Client: A tryptophan sits among the aliphatic side chains at this site on LEAF RUST 10 DISEASE-RESISTANCE LOCUS RECEPTOR-LIKE PROTEIN KINASE-like 2.7, from Gossypium. The target sequence is: MMNENTLRVLDIDPERQILKVAREDYWNSYCPTKFINTSINYDQFNYGSNLRNLTLFYGYYLPTTPTFSVFTNCSINSTLTDMSYATRNMLGDPRYSTCRGIVVVPVYEAAAKDLEVNPMTMQAALRGGFELQWKADNDECRRYRDSDGVCGYNQTSNSFTCFCSDKPSETTCLPPTEGTF

My starting minibinder is: MEEEFEIYSYGNYRLTVKKGEMVLKLEGIELVYRVDKNDEDYKKRVKLFLEILASLLSSAKGPVTLKAKIK

This is the structural model for those sequences.
């Protein structure tokens, strides 16, 4: 994978199946070494409620600024780079196509509101993280489990795969002959 | 006496357990859980993280009890 997210686990709530996480690359600074958008596999997780997307803009030269402006420079790979932000998803907006980098990070709604009045809360917003809800069972994985297989995900086929004792299967770990041959 | 969890691979999932740090590599993301070994809740937090793995694996076995030597 070229774009991989490392998330730091802050807390686990098994009753609600909520995983509280934060971007590892933003834990100590809002000035990353790489511009990686936040993404998850929706087969494994959903985003929690009460979250808002924060868009971070690095190195823009447009005549208009995003909703809120950066007051400090970032030194990214020995290059001073300005940062600004918006408290909504603005990925793909053509006004910012010349930015050196654009990164979307989920934050709590309350943290987004704080950022709308005080940019100095940026690090607290990023460290406050966001919530994922992990998925326990789905029908495909349940069928695989019922055949004594283990559910996995094959990125090449973009599908769930049943891992049997001797080889993977696209269905279940039952004998391959439906006609008992 | 020190004890470390081992590396577990199960399908596309990989769990690496070291002293105070658990890394679960999934499709497209990596979860890192750092727990102070001297924390009074250490064993509870390790168990919670392992339950996430078990839930994602959808195992046919009963509750997942990793055979980790935590002491």
């Amino acid at each position: 994978m070229m774009n991989e997210n490392t998330l730091r686990v802050l807390d686990i709530d098994p009753e609600r199946q909520i995983l509280k996480v934060a971007r590892e690359d933003y834990w100590n600074s809002y000035c990353p070494t790489k511009f990686i958008n936040t993404s998850i596999n929706y087969d494994q997780f959903n985003y929690g409620s009460n979250l808002r997307n924060l868009t971070l803009f690095y190195g823009y030269y447009l005549p208009t600024t995003p909703t809120f402006s950066v007051f400090t420079n970032c030194s990214i790979n020995s290059t001073l780079t300005d940062m600004s932000y918006a408290t909504r998803n603005m990925l793909g907006d053509p006004r910012y196509s010349t930015c050196r980098g654009i990164v979307v990070v989920p934050v709590y709604e309350a943290a987004a509101k704080d950022l709308e009045v005080n940019p100095m809360t940026m690090q607290a917003a990023l460290r406050g993280g966001f919530e994922l809800q992990w998925k326990a069972d789905n029908d495909e994985c349940r069928r695989y489990r019922d055949s004594d297989g283990v559910c996995g995900y094959n990125q090449t086929s973009n599908s769930f795969t049943c891992f049997c004792s001797d080889k993977p299967s696209e269905t279940t770990c039952l004998p391959p002959t439906e006609g008992t041959f | 006496m020190e004890e470390e969890f081992e590396i577990y691979s199960y399908g596309n999932y990989r769990l690496t357990v070291k002293k105070g740090e658990m890394v679960l590599k999934l499709e497209g993301i990596e979860l890192v859980y750092r727990v102070d070994k001297n924390d009074e809740d250490y064993k509870k937090r390790v168990k919670l993280f392992l339950e996430i793995l078990a839930s994602l694996l959808s195992s046919a076995k009963g509750p997942v009890t990793l055979k980790a030597k935590i002491k």

How do they meet?

Consultant: The binder's fourth strand pairs with target N5, L7 and V9, while its helix lies against target I12, F45 and that tryptophan, W134. Every structure and outcome here is computed, and none is measured.

Client: What do I29F and L31V do?

Consultant: This candidate is predicted to bind worse. F29 reaches further, to target L7, I40 and N41, but the shorter V31 only grazes target L7 and L19, and the binder moves. Lost hydrophobic filling may outweigh the new contacts. The start remains the working design.

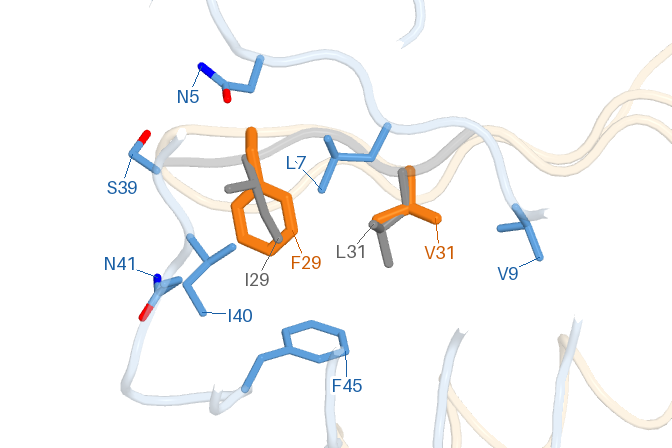
I29F and L31V near target L7, I40 and F45, with old side chains gray, new ones orange and target residues blue. In every panel, a dashed line is a polar contact in that particular model; a bond that most other predictions lack is treated as absent in the text.

Client: And V32I with L66M?

Consultant: The pair is predicted to bind better and becomes the working design. I32 keeps valine's backbone hydrogen bonds to target L7 and V9 and adds contact with T6. M66 makes no lasting target contact, so I32 is the likelier contributor, though neither is isolated.

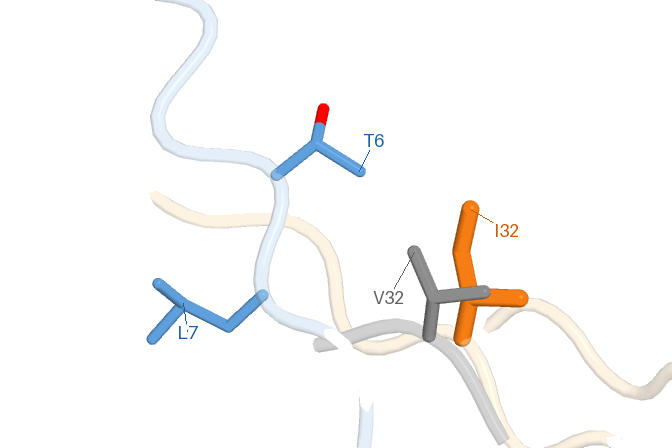
V32I beside target T6 and L7.

Client: What about L31A and E51R?

Consultant: That candidate is predicted to bind far worse, with no reliable placement to inspect. Alanine removes most of the side chain that meets target L7 and L19, and arginine puts a positive charge where E51 forms a salt bridge with target R145. Either could be costly.

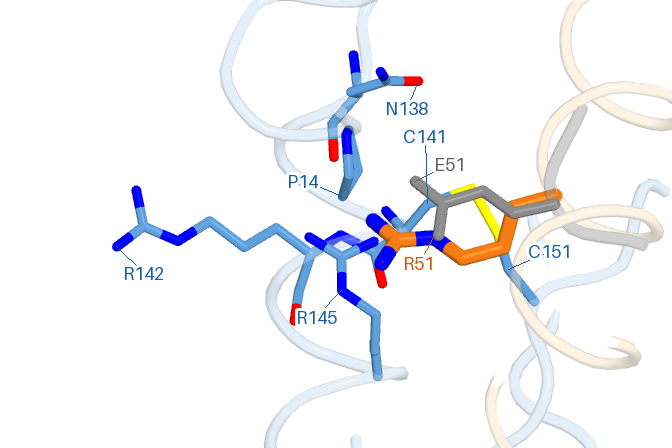
E51R near target C141, R145 and C151, overlaid on the earlier pose.

Client: Suppose I combine L26I, G28N, L48M and I52L?

Consultant: Predicted binding is about the same, so they are left out. N28 hydrogen-bonds to target N5 and S39, while I26 loosens against target F45, M48 leaves target R145 and L52 leaves target I12. Gains and losses may cancel.

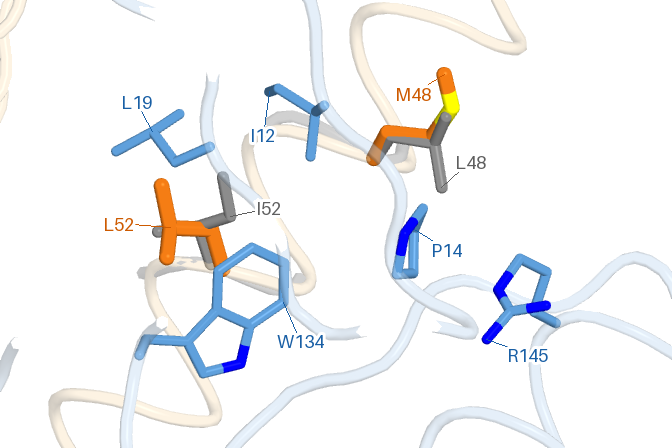
L48M and I52L among target I12, P14, L19, W134 and R145.

Client: How do V35M and I52V fare?

Consultant: They leave predicted binding essentially unchanged and are not kept. Position 35 has no steady target contact either way. V52 loses target L19 but still meets I12 and W134, so a smaller branched side chain seems sufficient.

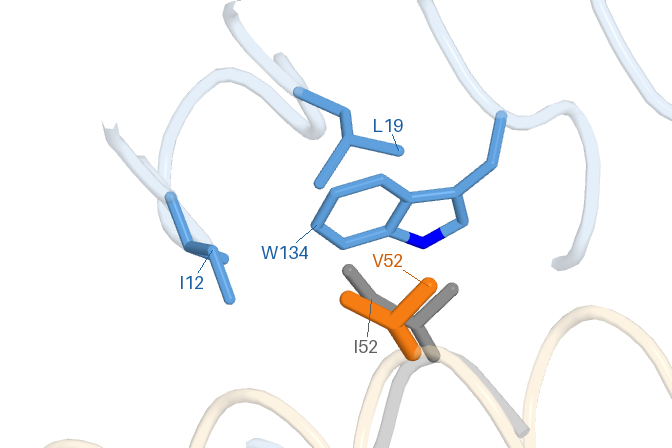
I52V with target I12, L19 and W134.

Client: What happens with E30K and Y33A?

Consultant: The result is predicted to bind worse. K30 preserves the strand pairing, though it loses glutamate's hydrogen bond to target T6. Y33 covers target V9 and I12, whereas alanine hardly reaches V9, probably leaving hydrophobic surface uncovered.

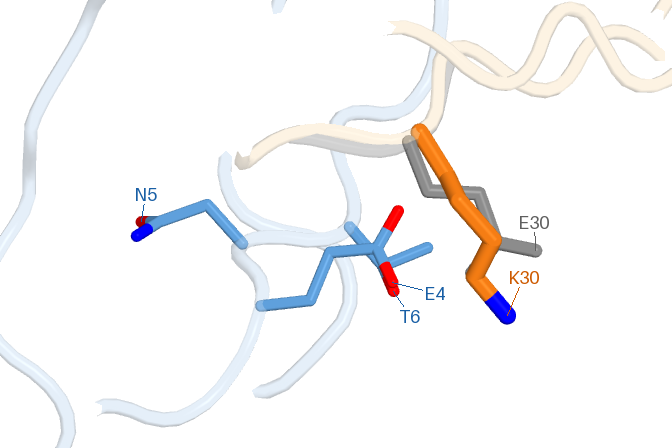
E30K alongside target E4, N5 and T6.

Client: And I29T with A54G?

Consultant: This pair is predicted to bind worse. The more polar T29 meets target L7 but gives up N5 and F45. Glycine removes the methyl that rests on target C151, G152 and F160, and it also tends to destabilize helices.

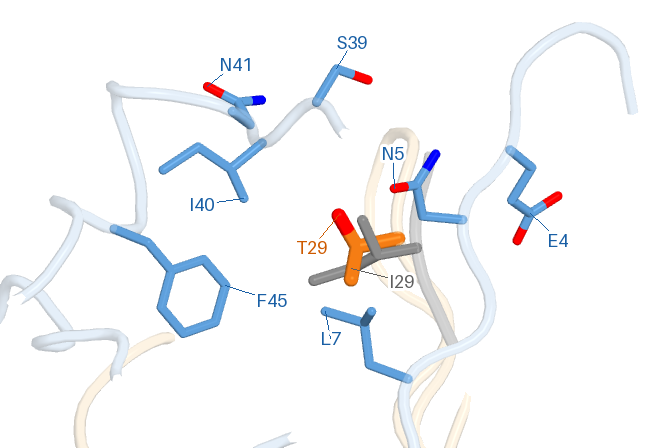
I29T near target N5, L7 and F45.

Client: What if Y33A comes with I52V?

Consultant: Then the design is predicted to bind far worse. A33 again scarcely touches target V9, while V52 retains target I12, L19 and W134. Since I52V is tolerated alongside V35M, suspicion falls on Y33A, perhaps aggravated by shrinking both side chains near target I12.

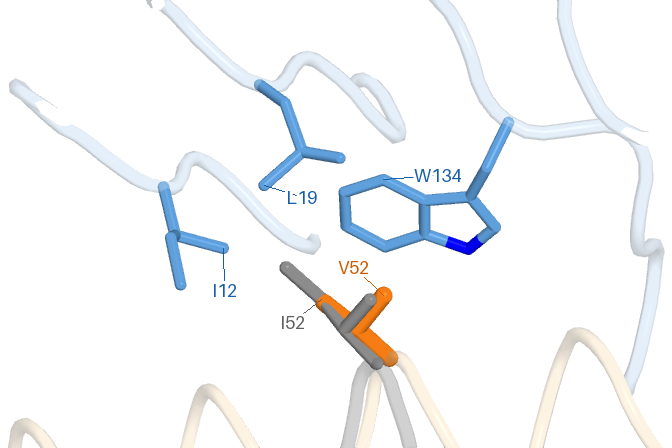
I52V beside target I12, L19 and W134.

Client: How about E30K with I32V?

Consultant: Predicted binding holds about level, and the working design stays. Both positions keep their backbone pairing, although K30 loses the hydrogen bond to target T6 and V32 no longer touches it. Lysine looks acceptable, which further implicates Y33A, and isoleucine at 32 appears dispensable here.

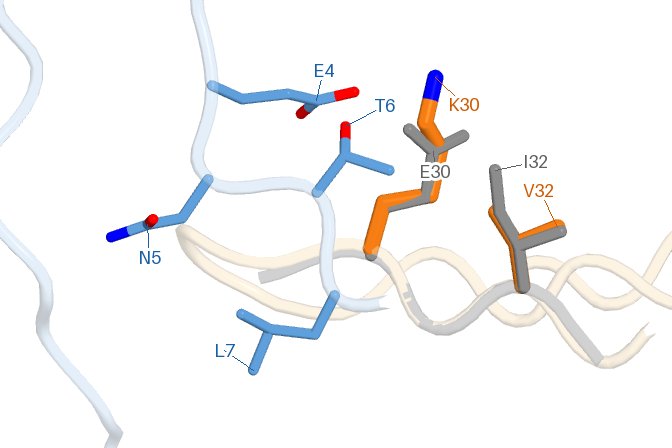
E30K and I32V along target E4, N5, T6 and L7.

Client: What comes of E30K, Y33M, I52V and S59L together?

Consultant: This candidate is predicted to bind better, and all four mutations carry forward. K30 keeps the strand pairing, V52 stays against target I12 and W134, and M33 drops tyrosine's contact with target I12 but, unlike alanine, still covers V9. Where S59 only brushes target Q44, leucine lies against Q44, K135 and A136. That extra packing is a plausible cause, though it is not isolated.

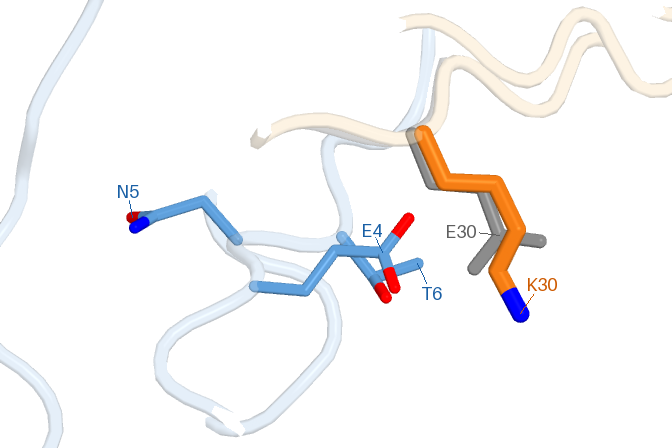
E30K next to target E4, N5 and T6.

Client: And L26R with S58I?

Consultant: Together they are predicted to bind far worse. R26 abandons target F45 and only skims N41 and Q44, and binder I29 loses F45 too. I58 meets target Y153 and F160 just as serine does, so its contacts explain little. A charge near the hydrophobic patch or crowding at 58 could be responsible.

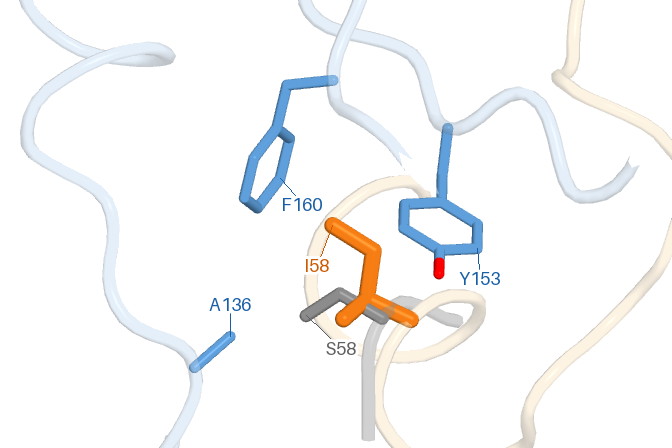
S58I with target A136, Y153 and F160.

Client: What do A54K and L57A do?

Consultant: The binder is predicted to bind far worse with them. Position 54 loses target C151 and G152, position 57 loses target Y153 and Q155, and the binder repositions. Lysine may be too long for alanine's close fit, while A57 offers little to set against an aromatic ring.

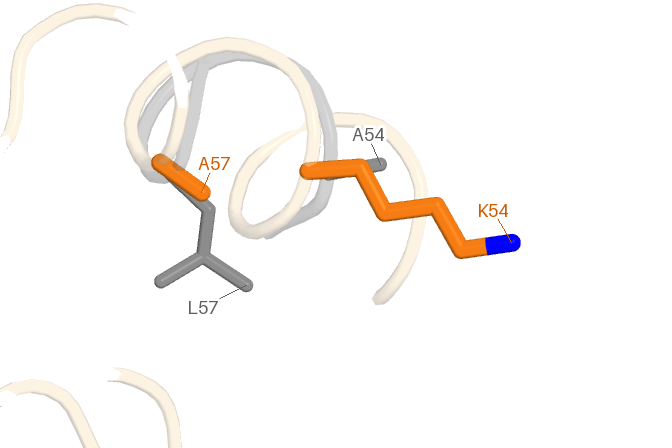
A54K and L57A, with no target residue near enough to draw.

Client: What about L26T and R34Y?

Consultant: This version is predicted to bind better and takes over as the working design. R34 sits near the like charge of target R8. Tyrosine removes that repulsion, rests against R8 and E24, and hydrogen-bonds to E24, which probably helps. T26 gives up target F45, so losing that contact alone is unlikely to explain the L26R candidate.

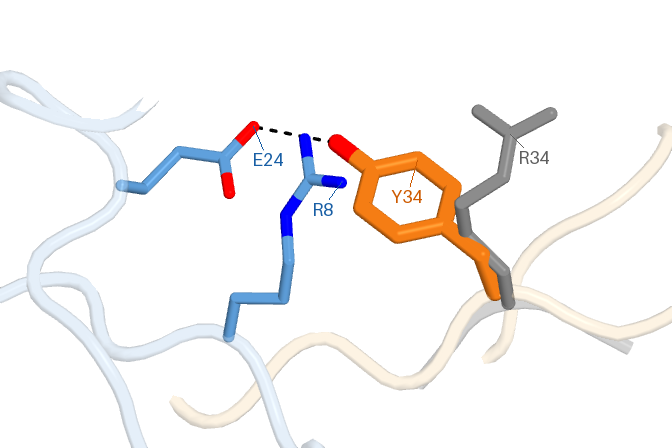
R34Y with target R8 and E24.

Client: How do S55L and L57E compare?

Consultant: They give a design predicted to bind worse. L55 adds contact with target A136, C141 and F160 but cannot make serine's hydrogen bonds to W134 and N138. E57 keeps target Y153 and the backbone bond to Q155, yet loses leucine's packing against Q155. More hydrophobic contact may not repay lost polar partners.

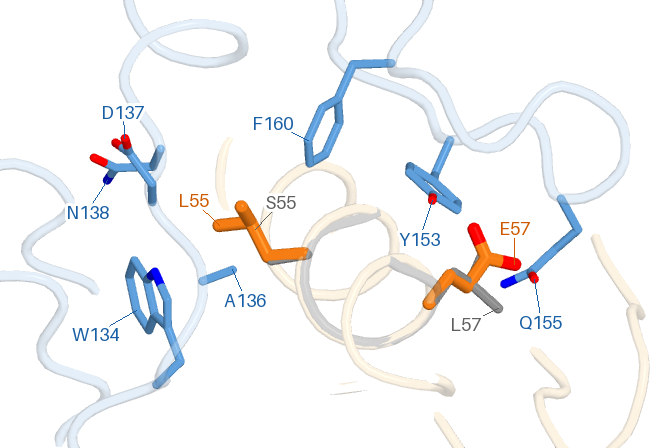
S55L and L57E among target W134, N138, Y153 and Q155.

Client: And L31P, L48Q, S55M and L56M?

Consultant: That combination is predicted to bind far worse. P31 largely withdraws from target L7, V9 and L19, and proline suits strands poorly. Q48 brings a polar group against target I12 and P14, M55 forfeits the hydrogen bonds to target W134 and N138, and M56 keeps target F45 but packs less against Q44. Their shares cannot be separated.

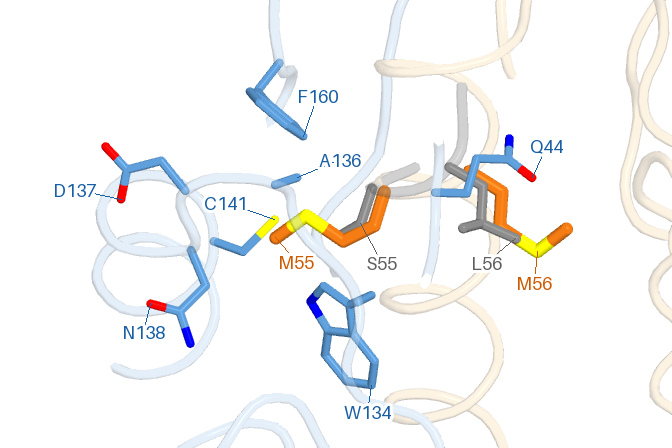
S55M and L56M near target Q44, W134 and N138.

Client: What about I29W, K30R, L56W and L57Y?

Consultant: This candidate is predicted to bind far worse. W29 keeps target F45 but loses L7, R30 loses the backbone bond to target E4, and Y57 loses target Q155 and only grazes Y153. W56 retains leucine's contacts. The binder settles differently, suggesting the added rings are too bulky together.

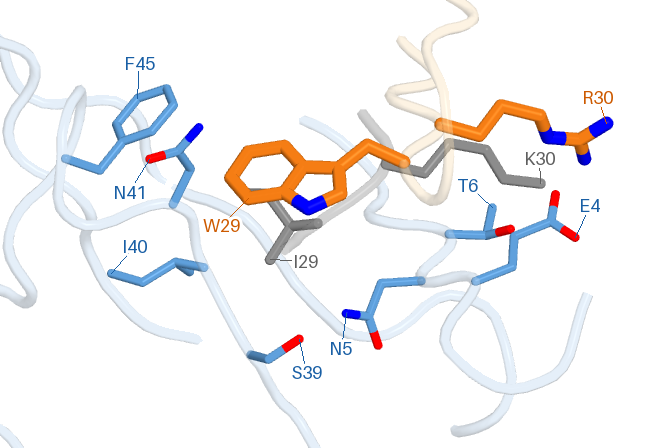
K30R and I29W near target E4, N5, T6 and F45.

Client: Which design comes out best, and what does this target want?

Consultant: The best carries L26T, E30K, V32I, Y33M, R34Y, I52V, S59L and L66M. It is predicted to bind far better than the start, with a confidently modelled interface: MEEEFEIYSYGNYRLTVKKGEMVLKTEGIKLIMYVDKNDEDYKKRVKLFLEVLASLLSLAKGPVTMKAKIK

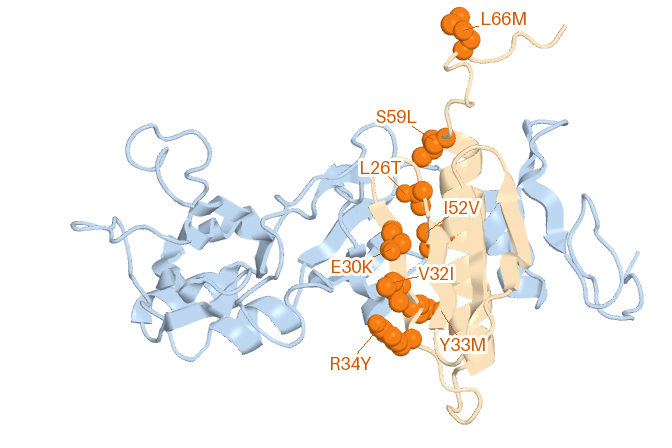
The final complex, with the target pale blue, the binder pale orange and side chains changed from the start as orange spheres.

Consultant: The predictions favor a binder strand paired through positions 30 and 32 with target N5, L7 and V9. Around it, they favor isoleucine at 29, leucine at 31, a sizeable hydrophobic residue at 33 over target V9, and tyrosine at 34 by target R8 and E24.

On the helix, they favor aliphatic residues at 48 and 52 against target I12, glutamate at 51 for target R145, alanine at 54, and serine at 55 for target W134 and N138. Leucines at 56, 57 and 59 cover target F45, Y153 and A136, respectively.

They argue against trimming 31 or 33, proline in the strand, charges at 26 or 57, reversing the charge at 51, and bulk at 29, 54, 55 or 58. Since these mutations come in groups, each preference remains an inference.